# Substitutions in a minibinder against a bacterial STAS/SEC14 domain protein

The target surface considered here was a largely helical face of a bacterial STAS/SEC14 domain-containing protein, with an adjoining loop. It offered a mixture of acidic, hydrophobic and basic side chains to a 90-residue helical minibinder. All structures and changes in binding came from computational modelling, and none was measured.

Target sequence: MPIKYSVSDDGHFINAVASGLVTAQEFIEYELAHAVDKRIRTPLYELLVIEPGAFRQIATEDISRVIEQRMDLPEPPVTHHCAIVVAESDYHAWDLAKFYEGMFRLHYPEVVIVFADPVTARIWLGMEKD

Starting binder sequence: NYTKHASLMVSDRTEAKVDKALDELERKESISEEKRRRFKRILKEGKKILAEYKEKVENNFSPAEMVDFIHKNEKKFDEYHQVIAEVKSS

Predicted structure:
Amino acid sequence: MPIKYSVSDDGHFINAVASGLVTAQEFIEYELAHAVDKRIRTPLYELLVIEPGAFRQIATEDISRVIEQRMDLPEPPVTHHCAIVVAESDYHAWDLAKFYEGMFRLHYPEVVIVFADPVTARIWLGMEKD
Amino acid sequence: NYTKHASLMVSDRTEAKVDKALDELERKESISEEKRRRFKRILKEGKKILAEYKEKVENNFSPAEMVDFIHKNEKKFDEYHQVIAEVKSS
């Protein structure tokens, strides 16, 4: 499975890695699955690391489809922070992540921020205590 | 095509949330008239921004241009999401 994720024991943290070649369907399935996962508790902090090239088949319309389909679900808890880690040299994935960040802000009360550095992303989410 | 259709459908659903909040706001008795006027202004501005967004989708603005538009209006998006949540919760 190109997007593998885990939920922390307390339910407040999601760690996900997109690797290899992610299809639009796999991306949509990840977004829908973690939105209804019963292990998850609010406030929710999500880390998604996109490995170089993993998102080369994803387009902006796929992000719109994710939001459309999530709007068919019961409205999620208010607090949801998502950090997306993408190498700046992966221009396609970077542009998509920035579009994802903006689209969620416009249509959904989820805060998404794009980072080039996974350490900074973990700090923002509160995953690194030290 | 289908790409534009999904983006426009999402925008219509968001606009419906704002319209519902406007209706609920008009009926809410537990809110001061000063606060009602402020919330109404915020929600109406949200509708205006959504209309601008939909126009840019129809005119094939690039992802980068859309990101720029969204960032320029970020505070206004935060405001109407807060108002929608507050109106629904009380």
């Amino acid at each position: 499975m190109p997007i593998k994720y885990s939920v922390s024991d307390d339910g407040h943290f999601i760690n996900a890695v997109a690797s290899g070649l992610v299809t639009a369907q796999e991306f949509i399935e990840y977004e829908l699955a973690h939105a209804v996962d019963k292990r998850i508790r609010t406030p929710l902090y999500e880390l998604l690391v996109i490995e170089p090239g993993a998102f080369r088949q994803i387009a902006t319309e796929d992000i719109s489809r994710v939001i459309e389909q999530r709007m068919d679900l019961p409205e999620p808890p208010v607090t949801h922070h998502c950090a997306i880690v993408v190498a700046e040299s992966d221009y396609h994935a970077w542009d998509l992540a920035k579009f994802y960040e903006g689209m969620f802000r416009l249509h959904y009360p989820e805060v998404v921020i794009v980072f080039a550095d996974p350490v900074t992303a973990r700090i923002w989410l509160g995953m690194e205590k030290d | 095509n289908y790409t534009k259709h999904a983006s426009l459908m999402v925008s219509d659903r968001t606009e419906a949330k704002v319209d519902k909040a406007l209706d609920e706001l008009e009926r809410k008795e537990s809110i001061s008239e000063e606060k009602r006027r402020r919330f109404k202004r915020i929600l109406k501005e949200g509708k205006k921004i959504l209309a601008e967004y939909k126009e840019k989708v129809e005119n094939n603005f690039s992802p980068a241009e859309m990101v720029d538009f969204i960032h320029k209006n970020e505070k206004k998006f935060d405001e109407y999401h807060q108002v929608i949540a507050e109106v629904k919760s009380s």

Every substitution was in the binder. Each mutant was built on, and compared with, the incumbent, the best design up to that point.

## H71F

His71, in helix 3 of the binder, became phenylalanine. Its original contacts were unknown because the starting design could not be placed reliably on the target. The substitution was expected to make little difference, and the mutant's position remained just as uncertain. It was not kept.

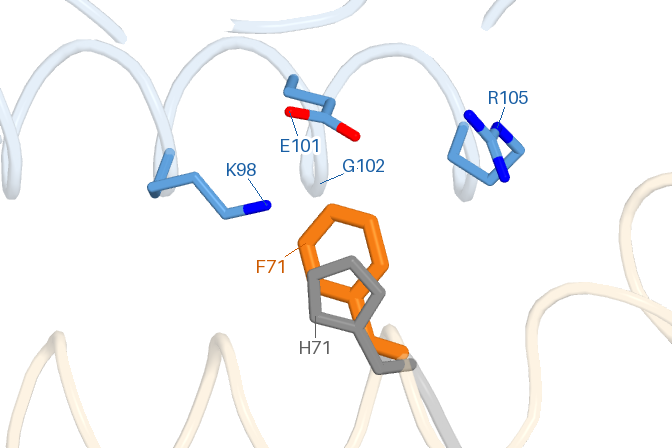
H71F with target Lys98, Glu101, Gly102 and Arg105, showing the old side chain in gray, the new one in orange and target residues in blue. Throughout, dashed lines are the polar contacts of just the one model drawn; only those that persist from model to model count as bonds in the text.

## Y53W

Tryptophan replaced Tyr53 in helix 2, whose partners were likewise undefined. Predicted binding stayed about level. The larger ring brought no well-defined complex, and the starting design remained the incumbent.

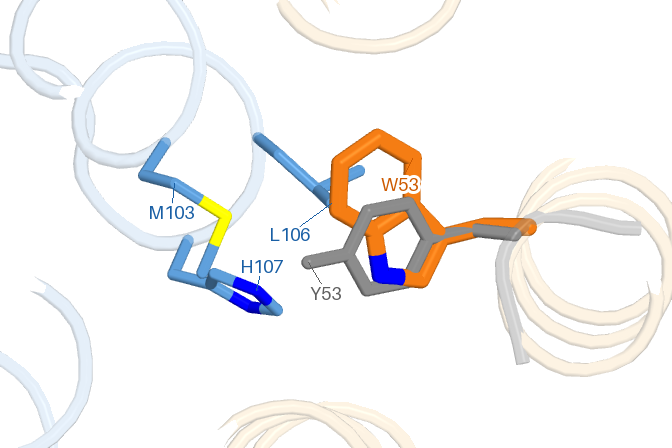
Y53W with target Met103, Leu106 and His107.

## L50A

Leu50, also in helix 2 and without assignable contacts, was shortened to alanine. This was expected to hurt, and it was discarded. Docking was still uncertain, so contacts offered no explanation, although removing a leucine can loosen a helical bundle.

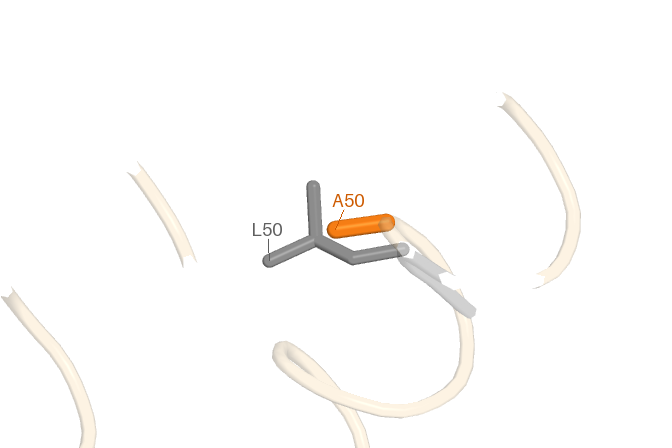
L50A, with the old binder laid onto the new pose and no target residue close enough to draw.

## M66Q

Met66 in helix 3, with no established partner, became glutamine. The substitution was expected to help greatly, and the mutant became the incumbent. The binder now took up a defined position, with Gln66 against target Phe99. Glutamine is similar in length to methionine but ends in a polar amide, which may have suited a partly exposed site beside the ring. That contact alone hardly explained so large a gain.

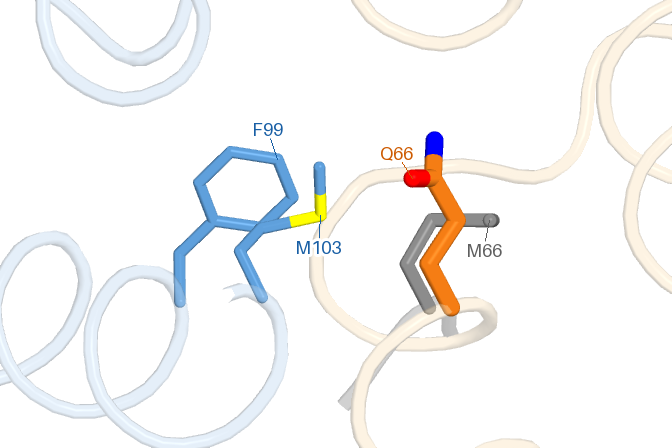
M66Q with target Phe99 and Met103.

## L50Y

Binder Leu50, which now rested on target Leu106, was changed to tyrosine. The model expected this to hurt badly. The complex lost its defined arrangement, and leucine was retained. With alanine also unfavorable earlier, the position seemed to need a medium-sized aliphatic side chain, perhaps to support the binder's own fold.

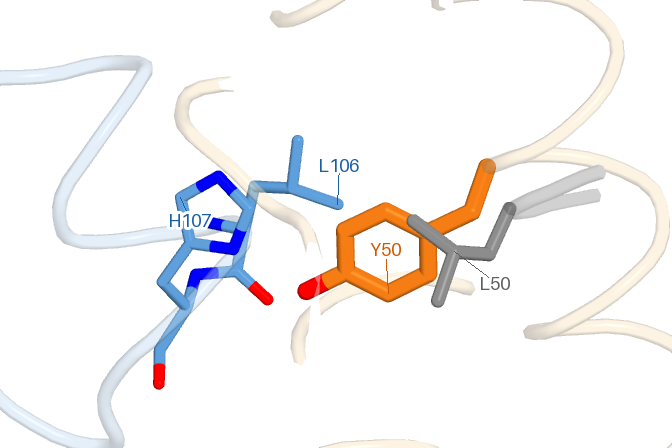
L50Y, laid onto the earlier design's pose, with target Leu106 and His107.

## S7T

Ser7 in helix 1 grazed target Ser64, Phe99 and Met103 and was replaced by threonine. No appreciable change in binding was expected. Thr7 hydrogen-bonded to target Ser64, binder Thr3 bonded to target Glu61, and binder Tyr2 met target Arg65. These exposed contacts may have added little over contact with water, and the incumbent stood.

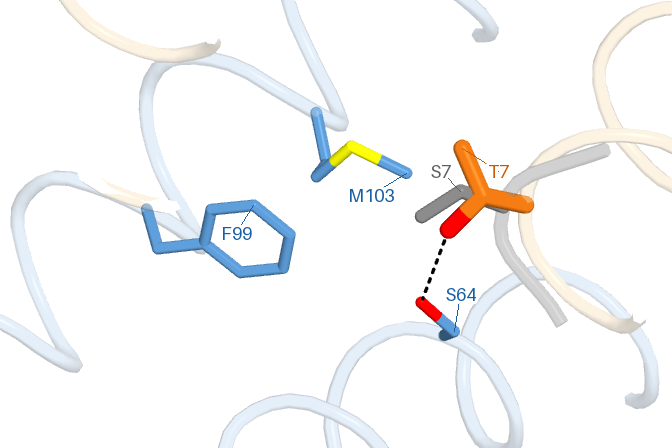
S7T with target Ser64, Phe99 and Met103.

## A6Y/Q66M

Ala6 in helix 1, only just reaching target Ser64, became tyrosine, while Gln66, against target Phe99, reverted to methionine. Together they were expected to hurt severely and were rejected.

Tyr6 made a backbone hydrogen bond to target Glu61 and lay against Ser64, Arg65 and Glu68, whereas Met66 only brushed Phe99. Binder Ser7 gained hydrogen bonds to target Glu61 and Ser64. However, binder Thr3, Glu74 and His81 lost contacts with target Thr60, Arg105 and the Tyr108 backbone, respectively. The binder may have tilted toward helix 1 at the expense of helix 3, but neither substitution could be singled out.

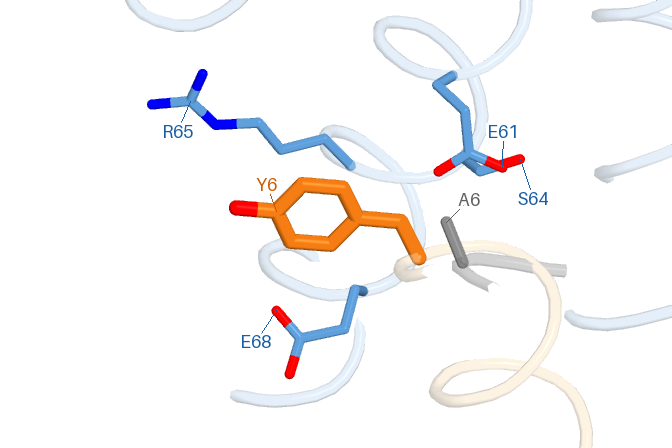
A6Y with target Glu61, Ser64, Arg65 and Glu68.

## Y2N/R13K

In helix 1, Tyr2 became asparagine and Arg13 became lysine. Tyr2 had lain against target Glu61. Arg13 had packed on target Met71, hydrogen-bonded to its backbone and formed a salt bridge with target Asp72. The pair was expected to help, giving a new incumbent.

Asn2 still met Glu61. Lys13 kept the salt bridge and Met71 packing, gave up the hydrogen bond and added contact with target Glu68. Binder Thr3 and Val10 lost packing on target Thr60 and Met71, respectively. A flexible cation plausibly suited this acidic edge, although the credit could not be divided.

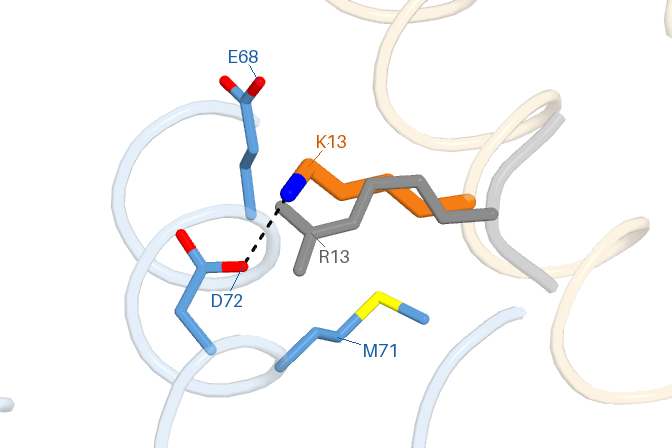
R13K with target Glu68, Met71 and Asp72.

## N2Y/H71F

Asn2, against target Glu61, returned to tyrosine, and His71, which had no persistent partner, became phenylalanine. The expected effect was roughly neutral, so neither was adopted. Tyr2 made no lasting contact, while Phe71 settled on target Glu101 and Gly102. Binder Met9 and Val10 picked up target Glu68 and Met71, respectively, without evident benefit.

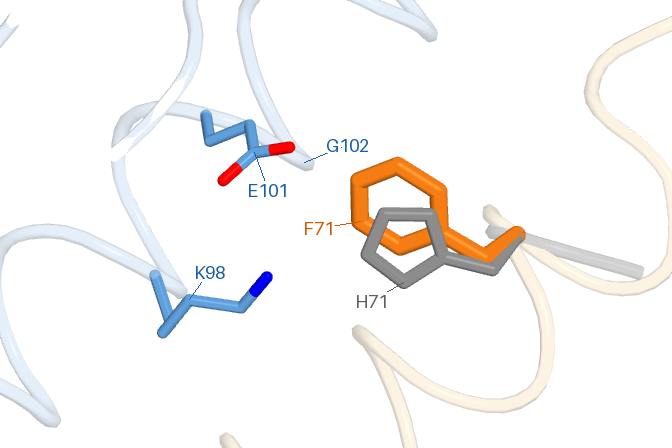
H71F with target Lys98, Glu101 and Gly102.

## H71F

His71, still without a regular target contact, was changed to phenylalanine alone, leaving Asn2 in place. This was expected to hurt considerably. The binder could no longer be positioned with confidence, and histidine stayed. The same substitution had been tolerated alongside Tyr2, so its effect apparently depended on the surrounding sequence in a way the contacts did not explain.

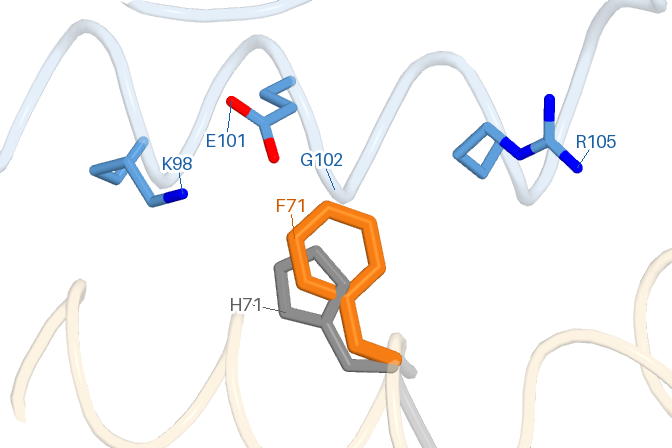
H71F with target Lys98, Glu101, Gly102 and Arg105.

## A85Y

Ala85, near the end of helix 3 and making no consistent target contact, became tyrosine. Binding was expected to be essentially unchanged. The ring found no stable partner either, probably because it lay beyond the interface, and it was not carried forward.

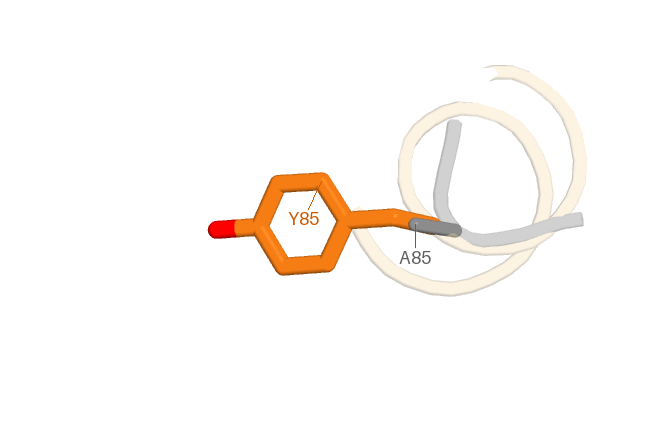
A85Y, with no target residue close enough to draw.

## A6V/H71F

Valine replaced Ala6, which skimmed target Ser64, and phenylalanine replaced the unengaged His71. The combination was expected to hurt greatly. No reliable complex emerged, and the incumbent was kept. Because H71F alone had done the same on this background, the result said little about valine.

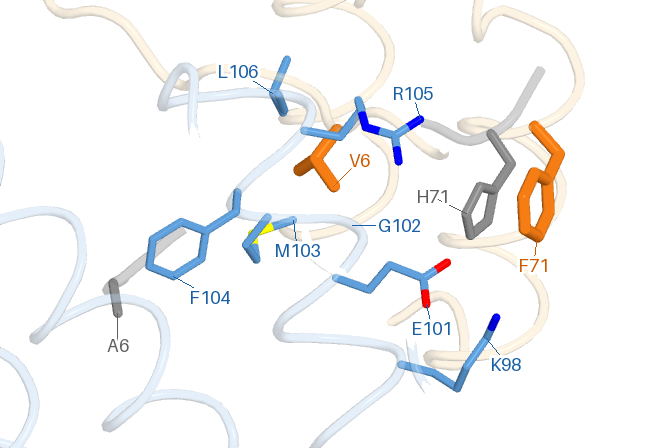
A6V/H71F, laid onto the earlier design's pose, with target Lys98 and the stretch from Glu101 to Leu106.

## N2W

Asn2, in contact with target Glu61, became tryptophan. The prediction was that this would hurt substantially, and it was dropped. Trp2 still lay on Glu61, and binder Ala6, Met9 and Val10 gained packing on target Ser64, Glu68 and Met71, respectively. The contacts did not account for the loss, though an indole may have been poorly suited to this exposed, acidic spot.

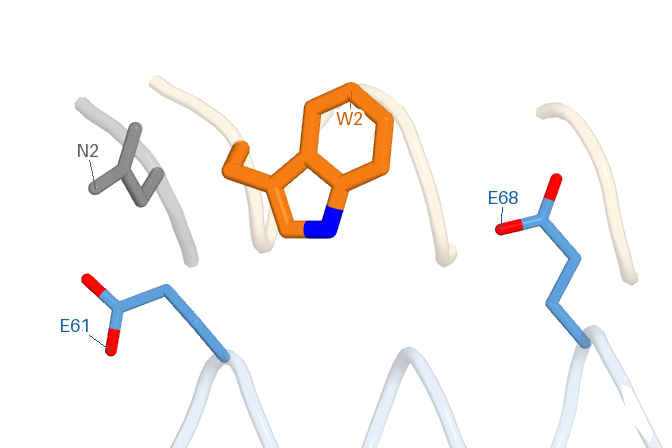
N2W with target Glu61 and Glu68.

## P63R

Pro63, at the start of helix 3, packed on target Thr60 and Phe99 and was changed to arginine. The substitution was expected to hurt and was not retained. Arg63 kept both contacts and hydrogen-bonded to Thr60, while binder Thr3 exchanged its own hydrogen bond to Thr60 for packing. Proline's rigid ring may have organized the helix start better than a long, mobile side chain.

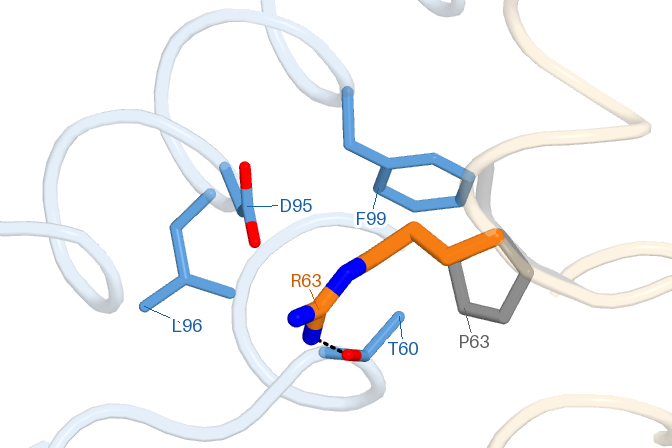
P63R with target Thr60, Asp95, Leu96 and Phe99.

## H81N

His81 in helix 3 became asparagine. The histidine had hydrogen-bonded to the backbone of target Arg105, Leu106 and Tyr108 and packed on His107, Tyr108 and Pro109. The change was expected to help, and this mutant took over as the incumbent.

Asn81 kept the bonds to Arg105 and Leu106 and the packing on Tyr108 and Pro109. Binder Thr3 traded its bond to target Thr60 for packing on Phe99. Binder Ala6 gained target Ser64 and Glu68, while binder Val10 lost target Glu68 and His107. A compact amide may have capped the exposed carbonyls at the end of the target helix with better geometry.

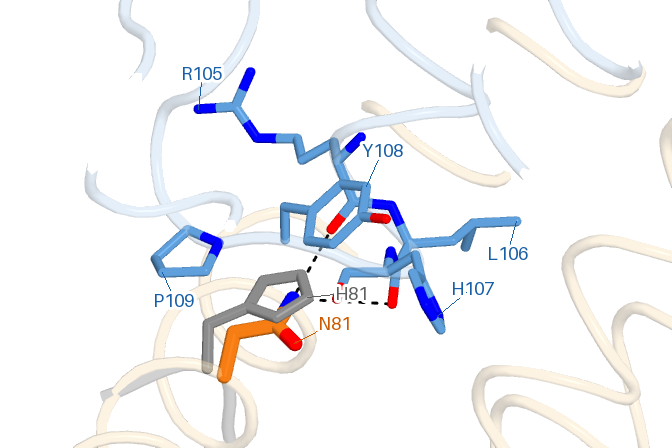
H81N, with the old binder laid onto the new pose, beside target Arg105, Leu106, His107, Tyr108 and Pro109.

## N2Y/A85Y

Tyrosine replaced both Asn2, now only glancing off target Glu61, Ser64 and Glu68, and Ala85, which lacked a steady partner. This was expected to hurt heavily. The binder's placement became uncertain, and the mutant was rejected. Each tyrosine had been tolerated in an earlier background, so the cause remained unresolved.

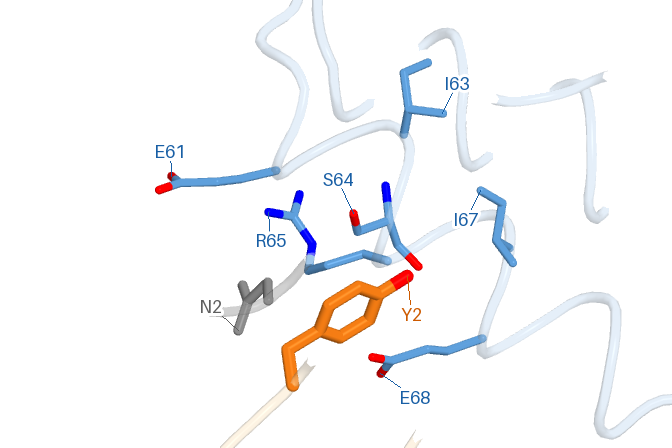
N2Y, laid onto the earlier design's pose, with target Glu61, Ile63, Ser64, Arg65, Ile67 and Glu68.

## D78N/N81Q

In helix 3, Asp78 became asparagine and Asn81 became glutamine. Asp78 had formed a salt bridge with target Arg105, and Asn81 had bonded to the Arg105 and Leu106 backbone while packing on Tyr108 and Pro109. The pair was expected to hurt greatly, leaving the incumbent in place.

Neutral Asn78 still hydrogen-bonded to and packed on Arg105. The longer Gln81 kept only the Leu106 bond and Tyr108 packing, and the helix 1 contact changes seen with H81N reversed. The lost charge pair, a poorer helix cap or both could have been responsible.

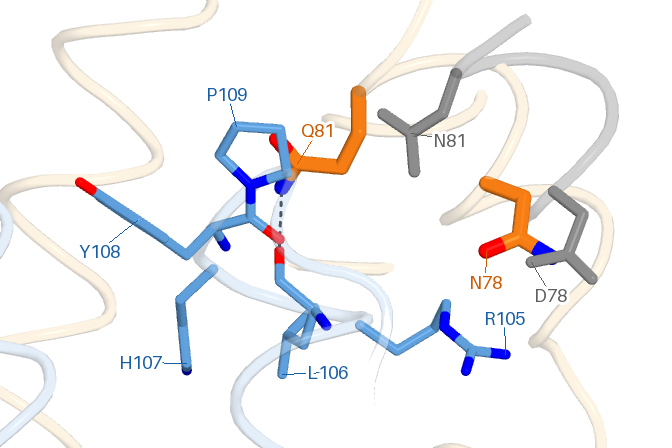
D78N/N81Q with target Arg105, Leu106, His107, Tyr108 and Pro109.

## The final design and what the target favored

The best design carried Y2N/R13K/M66Q/H81N. It had a confidently modelled interface and was predicted to bind far better than the starting design.

Final binder sequence: NNTKHASLMVSDKTEAKVDKALDELERKESISEEKRRRFKRILKEGKKILAEYKEKVENNFSPAEQVDFIHKNEKKFDEYNQVIAEVKSS

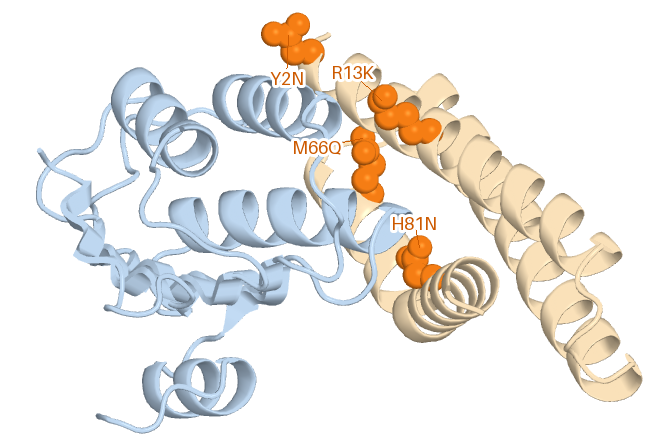
The final complex, with the target pale blue, the binder pale orange and side chains that differ from the start as orange spheres.

The predictions favored hydrophobic cover over the middle of the site. Binder Val10, Tyr53, Ile70 and Phe77 surrounded target Leu106. Binder Thr3, Pro63 and Val67 covered target Phe99, and binder Met9, Val10 and Lys13 met target Met71. Several of these positions were never varied, so their roles rested on the structure alone.

At the end of the target helix, the predictions favored polar partners: a short amide at binder position 81 for the backbone, and probably an acid at 78 for target Arg105. Binder Tyr80 hydrogen-bonded to the target Leu106 backbone, and binder Thr14 and Lys17 bonded to target His107. Leucine at 50, proline at 63 and glutamine at 66 were also preferred, although Leu50 and Gln66 were not among the final interface contacts.

The predictions argued against shrinking or enlarging Leu50, against tryptophan at 2 and, in some backgrounds, against phenylalanine at 71. No added aromatic ring brought an expected gain, and extra contacts were an unreliable guide to predicted binding.